Engineer: How does this 94-residue minibinder sit on its target, a LacI/GalR-like sensor domain-containing protein from Pseudomonadota?

Target: MPLAFTTSLHLAILGELLAQDPAIRAITCSADQLAQGVVVEALARGLRVPDDIAVCGFGNAEFSAHTVPSLTTVNVDGAAIGRLAGEMILARCRGETVPERIVDVGFEVVQRKSA

Starting design: SARRPPVVVDDDGRRFIVFDDDGRPVPDARLEDDDDPFDAVQRRIILPVMRKEARELRRRDGGRRVALLYPRPARDADGRPLLAAFIDTIDDDD

Analyst: Its third strand pairs through backbone hydrogen bonds with the target's strand around Ala26 and Thr28. Its first helix lies against the target's Phe58, Ile81, Met88 and Phe107, while its second and fourth strands cover the target's Ile13 and Leu17. Structures and changes in binding alike are computed, not measured.

Engineer: Replacements are in the binder, each trial judged against the best design so far, the incumbent. Do Ile17 to Tyr and Ile45 to Val gain or lose affinity?

Analyst: Neither, by prediction. Tyr17 adds a hydrogen bond to the target's Gln20, while the shorter Val45 gives up its Leu84 and Met88. These may offset each other, and the incumbent stays.

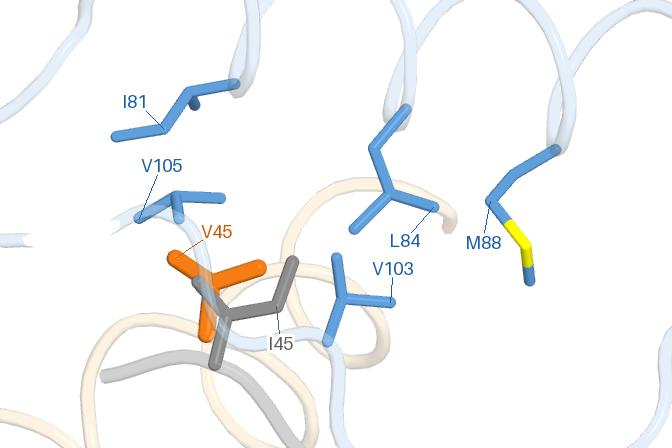
Ile45 to Val beside the target's Ile81, Leu84 and Met88, with the old side chain gray, the new orange and target residues blue. In every panel, a dashed line is a polar contact in that particular model; the text counts only contacts that most of the models share.

Engineer: Do Gly23 to Gln, Glu53 to Leu and Leu69 to Val make the binder less effective?

Analyst: No, it is predicted to be about equally effective. Val69 keeps the strand pairing but loses the target's Ile27, Cys29 and Leu34. Leu53 loses the target's Val74, and Gln23 reaches its Leu11, perhaps compensating. None is kept.

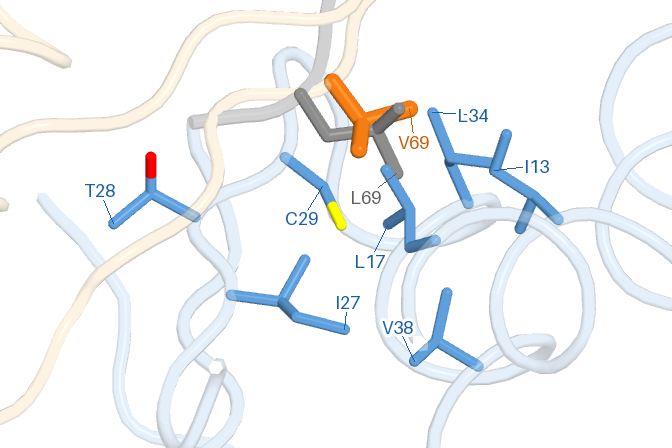
Leu69 to Val among the target's Ile13, Ile27, Cys29 and Leu34.

Engineer: Do Ile46 to Val and Ala85 to Gly favour or disfavour binding?

Analyst: Neither, as modelled. Val46, still branched and nonpolar, holds the target's Ser30 and Phe58. Gly85 lets go of the target's Ile13 at little apparent cost. The incumbent stands.

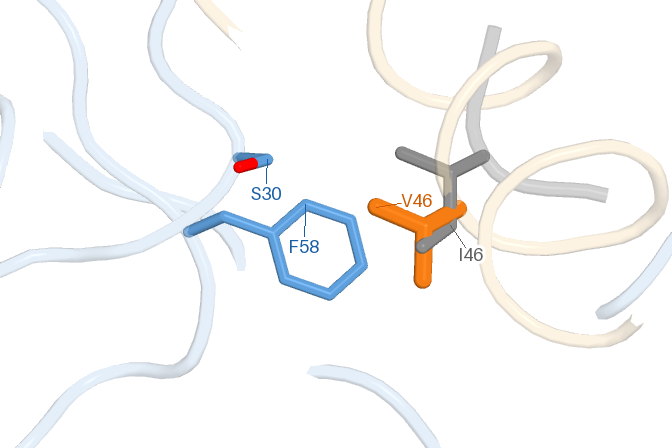
Ile46 to Val near the target's Ser30 and Phe58.

Engineer: How do Ile46 to Ser and Leu69 to Pro alter the interaction?

Analyst: The predicted interaction is greatly diminished, with no reliable placement of the binder. Proline lacks the amide hydrogen used in strand pairing, and serine offers the target's Phe58 little nonpolar surface, so either could be responsible.

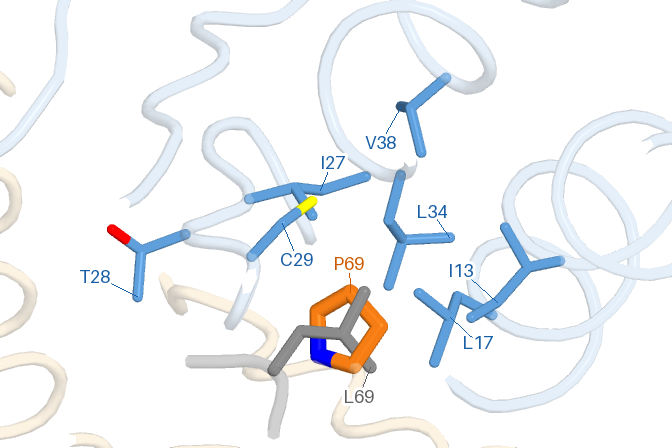
Leu69 to Pro with the target's Ile27, Thr28 and Cys29.

Engineer: Do Met50 to Glu, Glu53 to Lys and Leu69 to Phe weaken the interaction?

Analyst: Yes, the prediction is weaker. Glu50 and Lys53 hydrogen-bond to the target's Thr28, and Phe69 reaches its Val38, but position 50 loses the target's Cys29 and Phe58. The new bonds may not repay the cost of taking charges out of water.

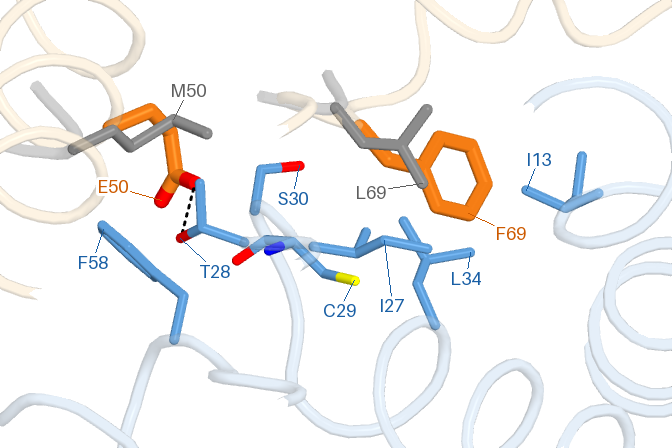
Leu69 to Phe and Met50 to Glu around the target's Thr28, Cys29 and Phe58.

Engineer: What do Met50 to Ile and Ala67 to Ile do to the bound state?

Analyst: It is predicted to be destabilised. Ile67 gains the target's Leu17, while Ile50 loses its Thr28. Branched side chains may fit poorly this close to the paired strands, though neither replacement is isolated.

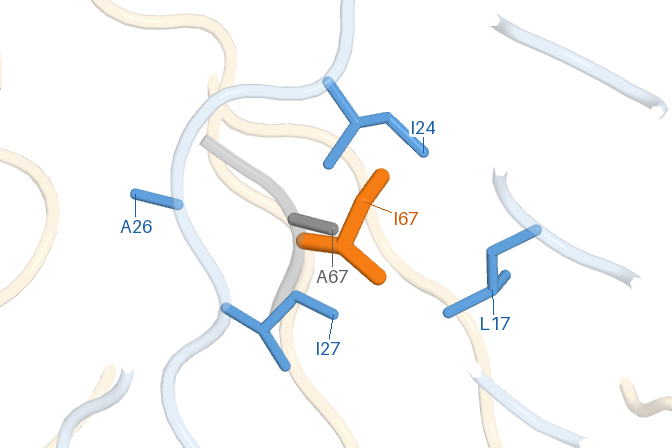
Ala67 to Ile near the target's Leu17 and Ile24.

Engineer: Is affinity gained or lost with Pro81 to Arg and Ala85 to Ile?

Analyst: Predicted affinity is gained, and this becomes the incumbent. The binder's Ala85 touched only the target's Ile13; isoleucine also reaches Leu11 and Leu34, plausibly filling a nonpolar hollow. Arg81 merely grazes the target's Phe5, so Ile85 is the likelier cause, though they arrive together.

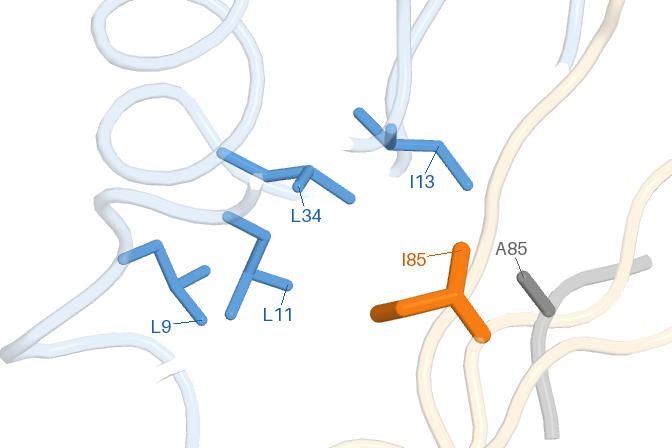
Ala85 to Ile among the target's Leu11, Ile13 and Leu34.

Engineer: Is the binder less effective with Ile46 to Ser and Ala67 to Ser?

Analyst: Yes, far less, by prediction. Ser46 still touches the target's Phe58 and Ser67 its Ile24, so the contacts explain little. Both put hydroxyls against nonpolar side chains, which is probably costly.

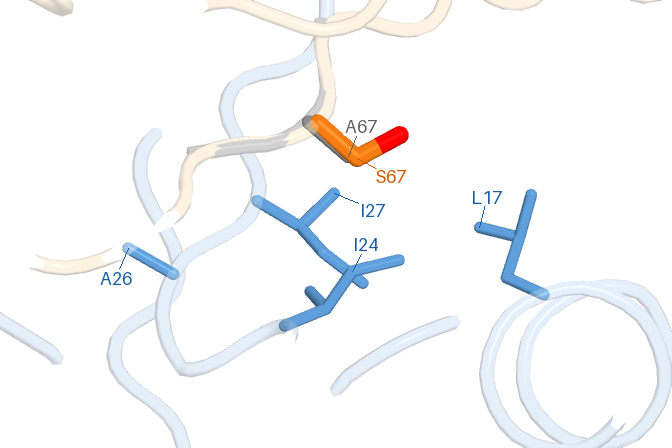
Ala67 to Ser beside the target's Leu17, Ile24 and Ala26.

Engineer: Is binding favoured or disfavoured by Val18 to Ala, Phe38 to Ala and Val41 to Ala?

Analyst: It is predicted to be favoured, and all three join the incumbent. Ala38 nearly withdraws from the target's Ile89, while Ala41 now meets both Ala85 and Ile89 on that target helix. Position 18 has no lasting contact. Less bulk may let the helices settle together, but the credit cannot be divided.

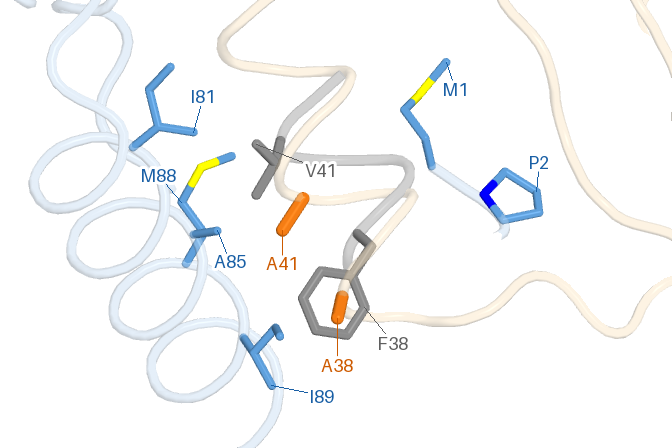
Val41 to Ala and Phe38 to Ala facing the target's Ala85, Met88 and Ile89.

Engineer: How does the interaction respond to Ala41 to Gly and Ile46 to Asp?

Analyst: The modelled interaction is diminished. Gly41 loses the target's Ala85 and Ile89, and glycine tends to loosen helices. Asp46 sets a charge against the target's Phe58. Either could hurt.

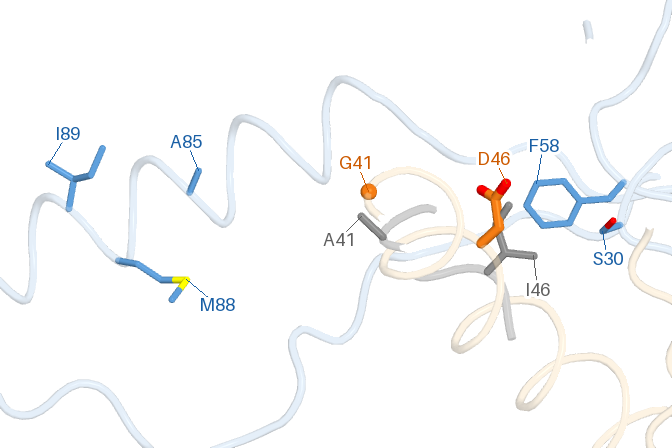
Ile46 to Asp and Ala41 to Gly with the target's Phe58, Ala85 and Ile89.

Engineer: Is the interaction weakened by Arg44 to Phe and Leu69 to Val?

Analyst: Yes, it is predicted to weaken. Phe44 trades the target's Met88 for Glu100, an unpromising partner for a nonpolar ring. Val69 loses the target's Leu17 and Cys29. Valine was tolerated earlier in different company, so it cannot simply take the blame.

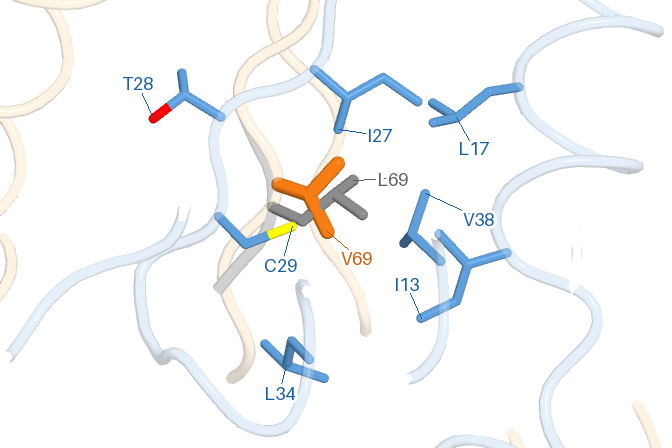
Leu69 to Val near the target's Leu17, Ile27 and Cys29.

Engineer: How do Val7 to Thr, Ala38 to Asn and Leu69 to Thr affect the bound state?

Analyst: It is strongly destabilised in the prediction. Thr69 adds a hydrogen bond to the backbone of the target's Thr28 but loses its packing on Leu17, Ile27 and Cys29, which I suspect matters most. Thr7 also slips from the target's Gln20, and Asn38 hardly engages.

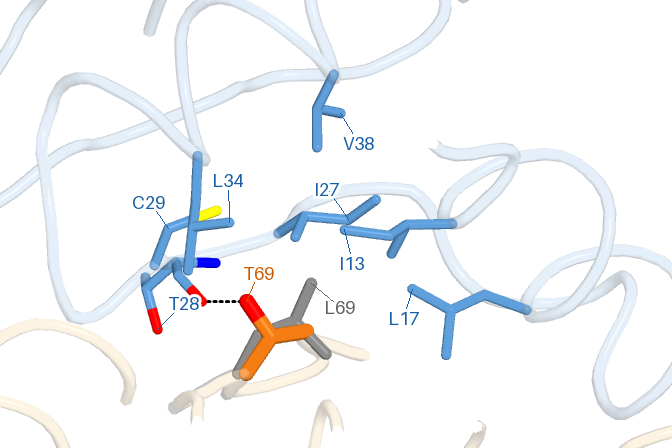
Leu69 to Thr with the target's Leu17, Ile27, Thr28 and Cys29.

Engineer: Do Phe19 to Ser and Val66 to Asp gain or lose affinity?

Analyst: They lose predicted affinity. Phe19 covered the target's Leu11 and Ile13, and serine holds neither. Asp66 still touches the target's Ala26, but aspartate generally suits strands poorly, so both may contribute.

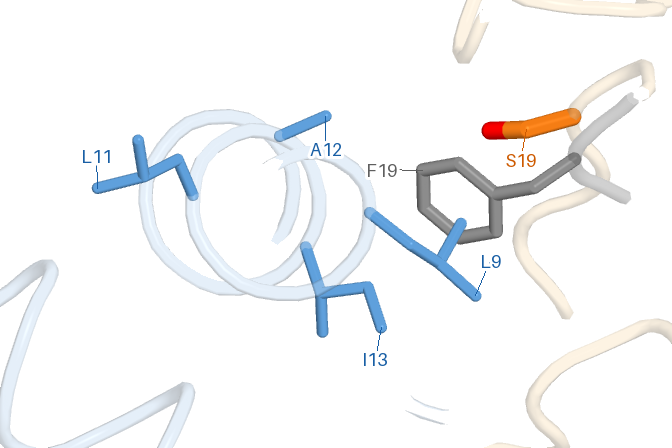
Phe19 to Ser beside the target's Leu11 and Ile13.

Engineer: Do Gln42 to Trp, Leu57 to Phe and Leu68 to Phe make the binder less effective?

Analyst: Yes, it is predicted to be much less effective. Trp42 gains the target's Ile81, Phe57 adds its Ala54, and Phe68 keeps its Thr28. Those contacts don't explain the drop; the added rings may crowd the interface or the binder's own fold.

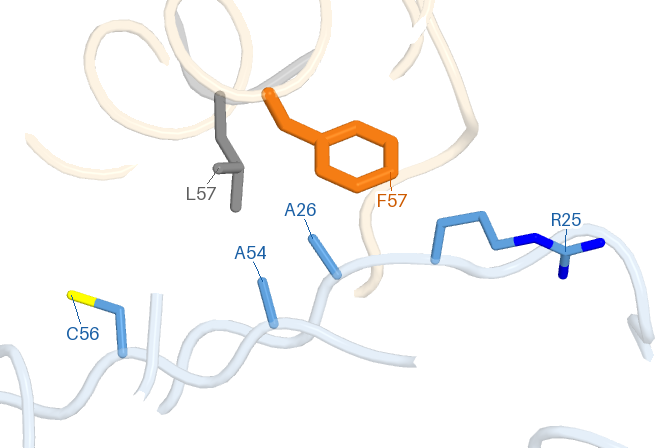
Leu57 to Phe near the target's Ala26, Ala54 and Cys56.

Engineer: Do Asp21 to Ala and Glu56 to Arg favour or disfavour binding?

Analyst: Predicted binding hardly moves, and the incumbent stays. Neither original side chain holds the target, and Arg56 only brushes its Val109, which probably explains the tolerance for altered charge.

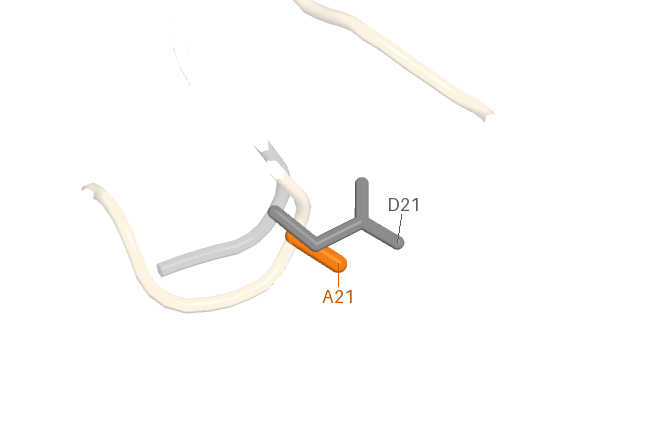
Asp21 to Ala, with no target residue near enough to draw.

Engineer: How do Gln42 to Phe and Arg64 to Tyr alter the interaction?

Analyst: The computed interaction is diminished. Phe42 reaches the target's Ser30, and Tyr64 rests on its Arg25 as the arginine did. Elsewhere, Ala41 loses the target's Ile89 and Ile85 its Leu34, so the binder may be nudged out of position.

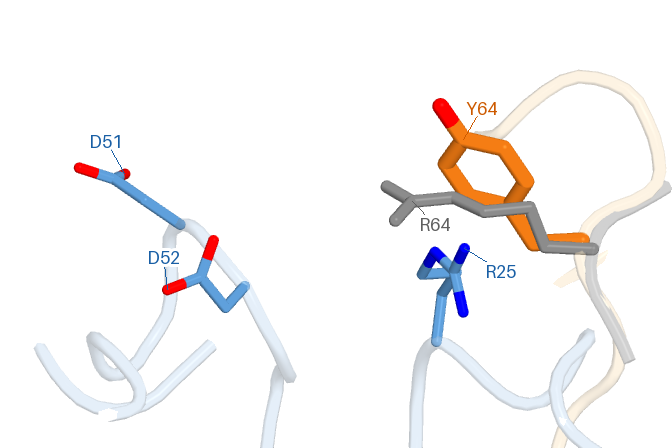
Arg64 to Tyr by the target's Arg25, Asp51 and Asp52.

Engineer: Do Phe19 to Ala, Val49 to Arg and Tyr70 to Met weaken the interaction?

Analyst: Yes, by prediction. Arg49 forms a salt bridge with the target's Asp104 but leaves its Phe58, and Ala19 swaps the target's Leu11 and Ile13 for Leu9. Met70 meets the target's Ser30. The lost nonpolar packing seems to outweigh these gains.

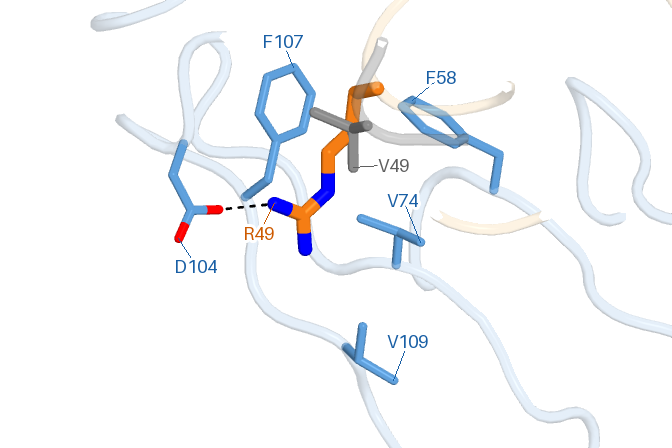
Val49 to Arg among the target's Phe58, Asp104 and Phe107.

Engineer: What is the impact of Pro5 to Glu and Ile45 to Leu on the bound state?

Analyst: It is essentially unaltered as modelled, so neither is kept. Leu45 covers the target's Ile81, Leu84, Ala85 and Met88 just as isoleucine does, and position 5 only skims the target's Gln20 either way.

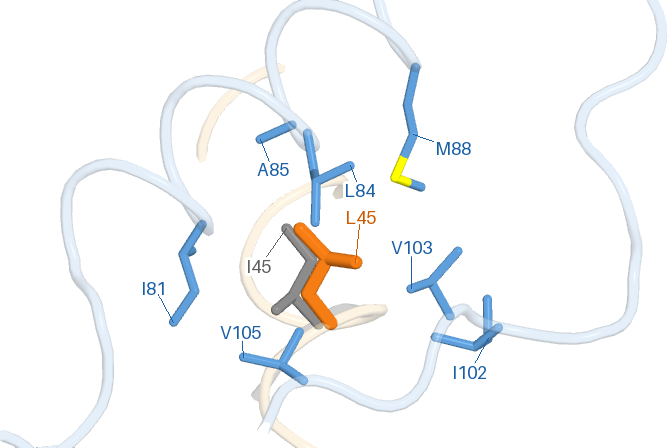
Ile45 to Leu against the target's Ile81, Leu84, Ala85 and Met88.

Engineer: Is affinity gained or lost with Val66 to Tyr and Leu68 to Asn?

Analyst: Neither is predicted. Tyr66 extends from the target's Ala26 to Thr28, while Asn68 exchanges packing on that threonine for a hydrogen bond. Its hydroxyl plausibly allows either kind of partner. The incumbent stays.

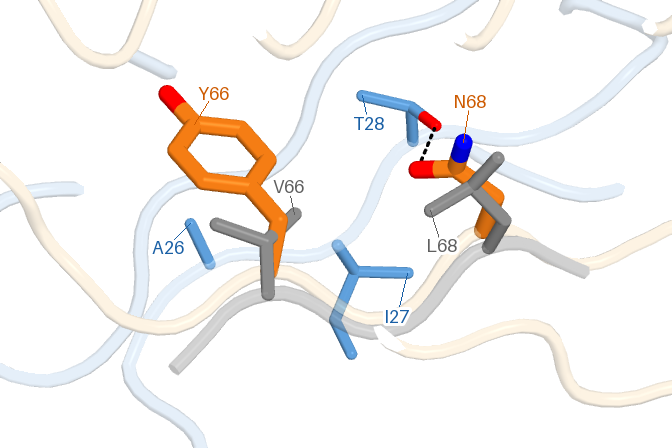
Val66 to Tyr and Leu68 to Asn over the target's Ala26, Ile27 and Thr28.

Engineer: Which design is best overall?

Analyst: The one carrying Val18 to Ala, Phe38 to Ala, Val41 to Ala, Pro81 to Arg and Ala85 to Ile. It is predicted to bind far better than the start, with a confidently modelled interface.

Final design: SARRPPVVVDDDGRRFIAFDDDGRPVPDARLEDDDDPADAAQRRIILPVMRKEARELRRRDGGRRVALLYPRPARDADGRRLLAIFIDTIDDDD

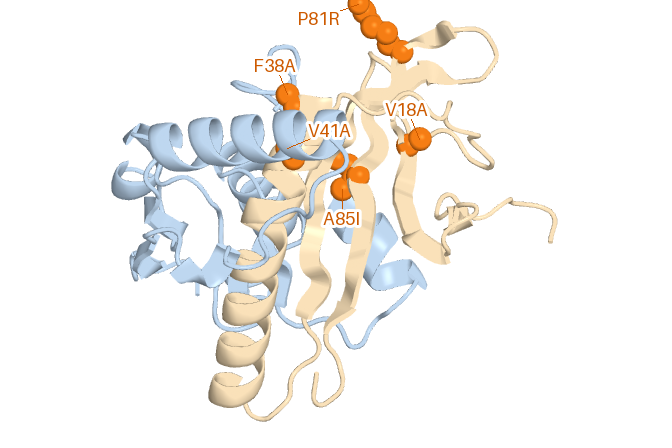
The final complex, with the target pale blue, the binder pale orange and side chains that differ from the start as orange spheres.

Engineer: What does this target want from a binder?

Analyst: With the caution that these replacements came in groups, the predictions favour a paired strand flanked by nonpolar packing. The binder's Arg65, Ala67 and Leu69 supply backbone bonds to the target's Arg25 to Ser30 stretch. Leucine suits position 69, with valine tolerated in only one combination. Phe19 and Ile85 cover the target's Leu11 and Ile13.

On the binder's helix, the predictions favour alanine at 38 and 41, isoleucine or leucine at 45, and isoleucine or valine at 46, with Val49 and Met50 alongside against the target's Phe58.

They disfavour proline or threonine at 69, polar or charged side chains at 46, 49 and 50, shrinking Phe19, and aromatic bulk at 42. Extra hydrogen bonds and salt bridges bring no predicted gain here when they come at the expense of nonpolar packing.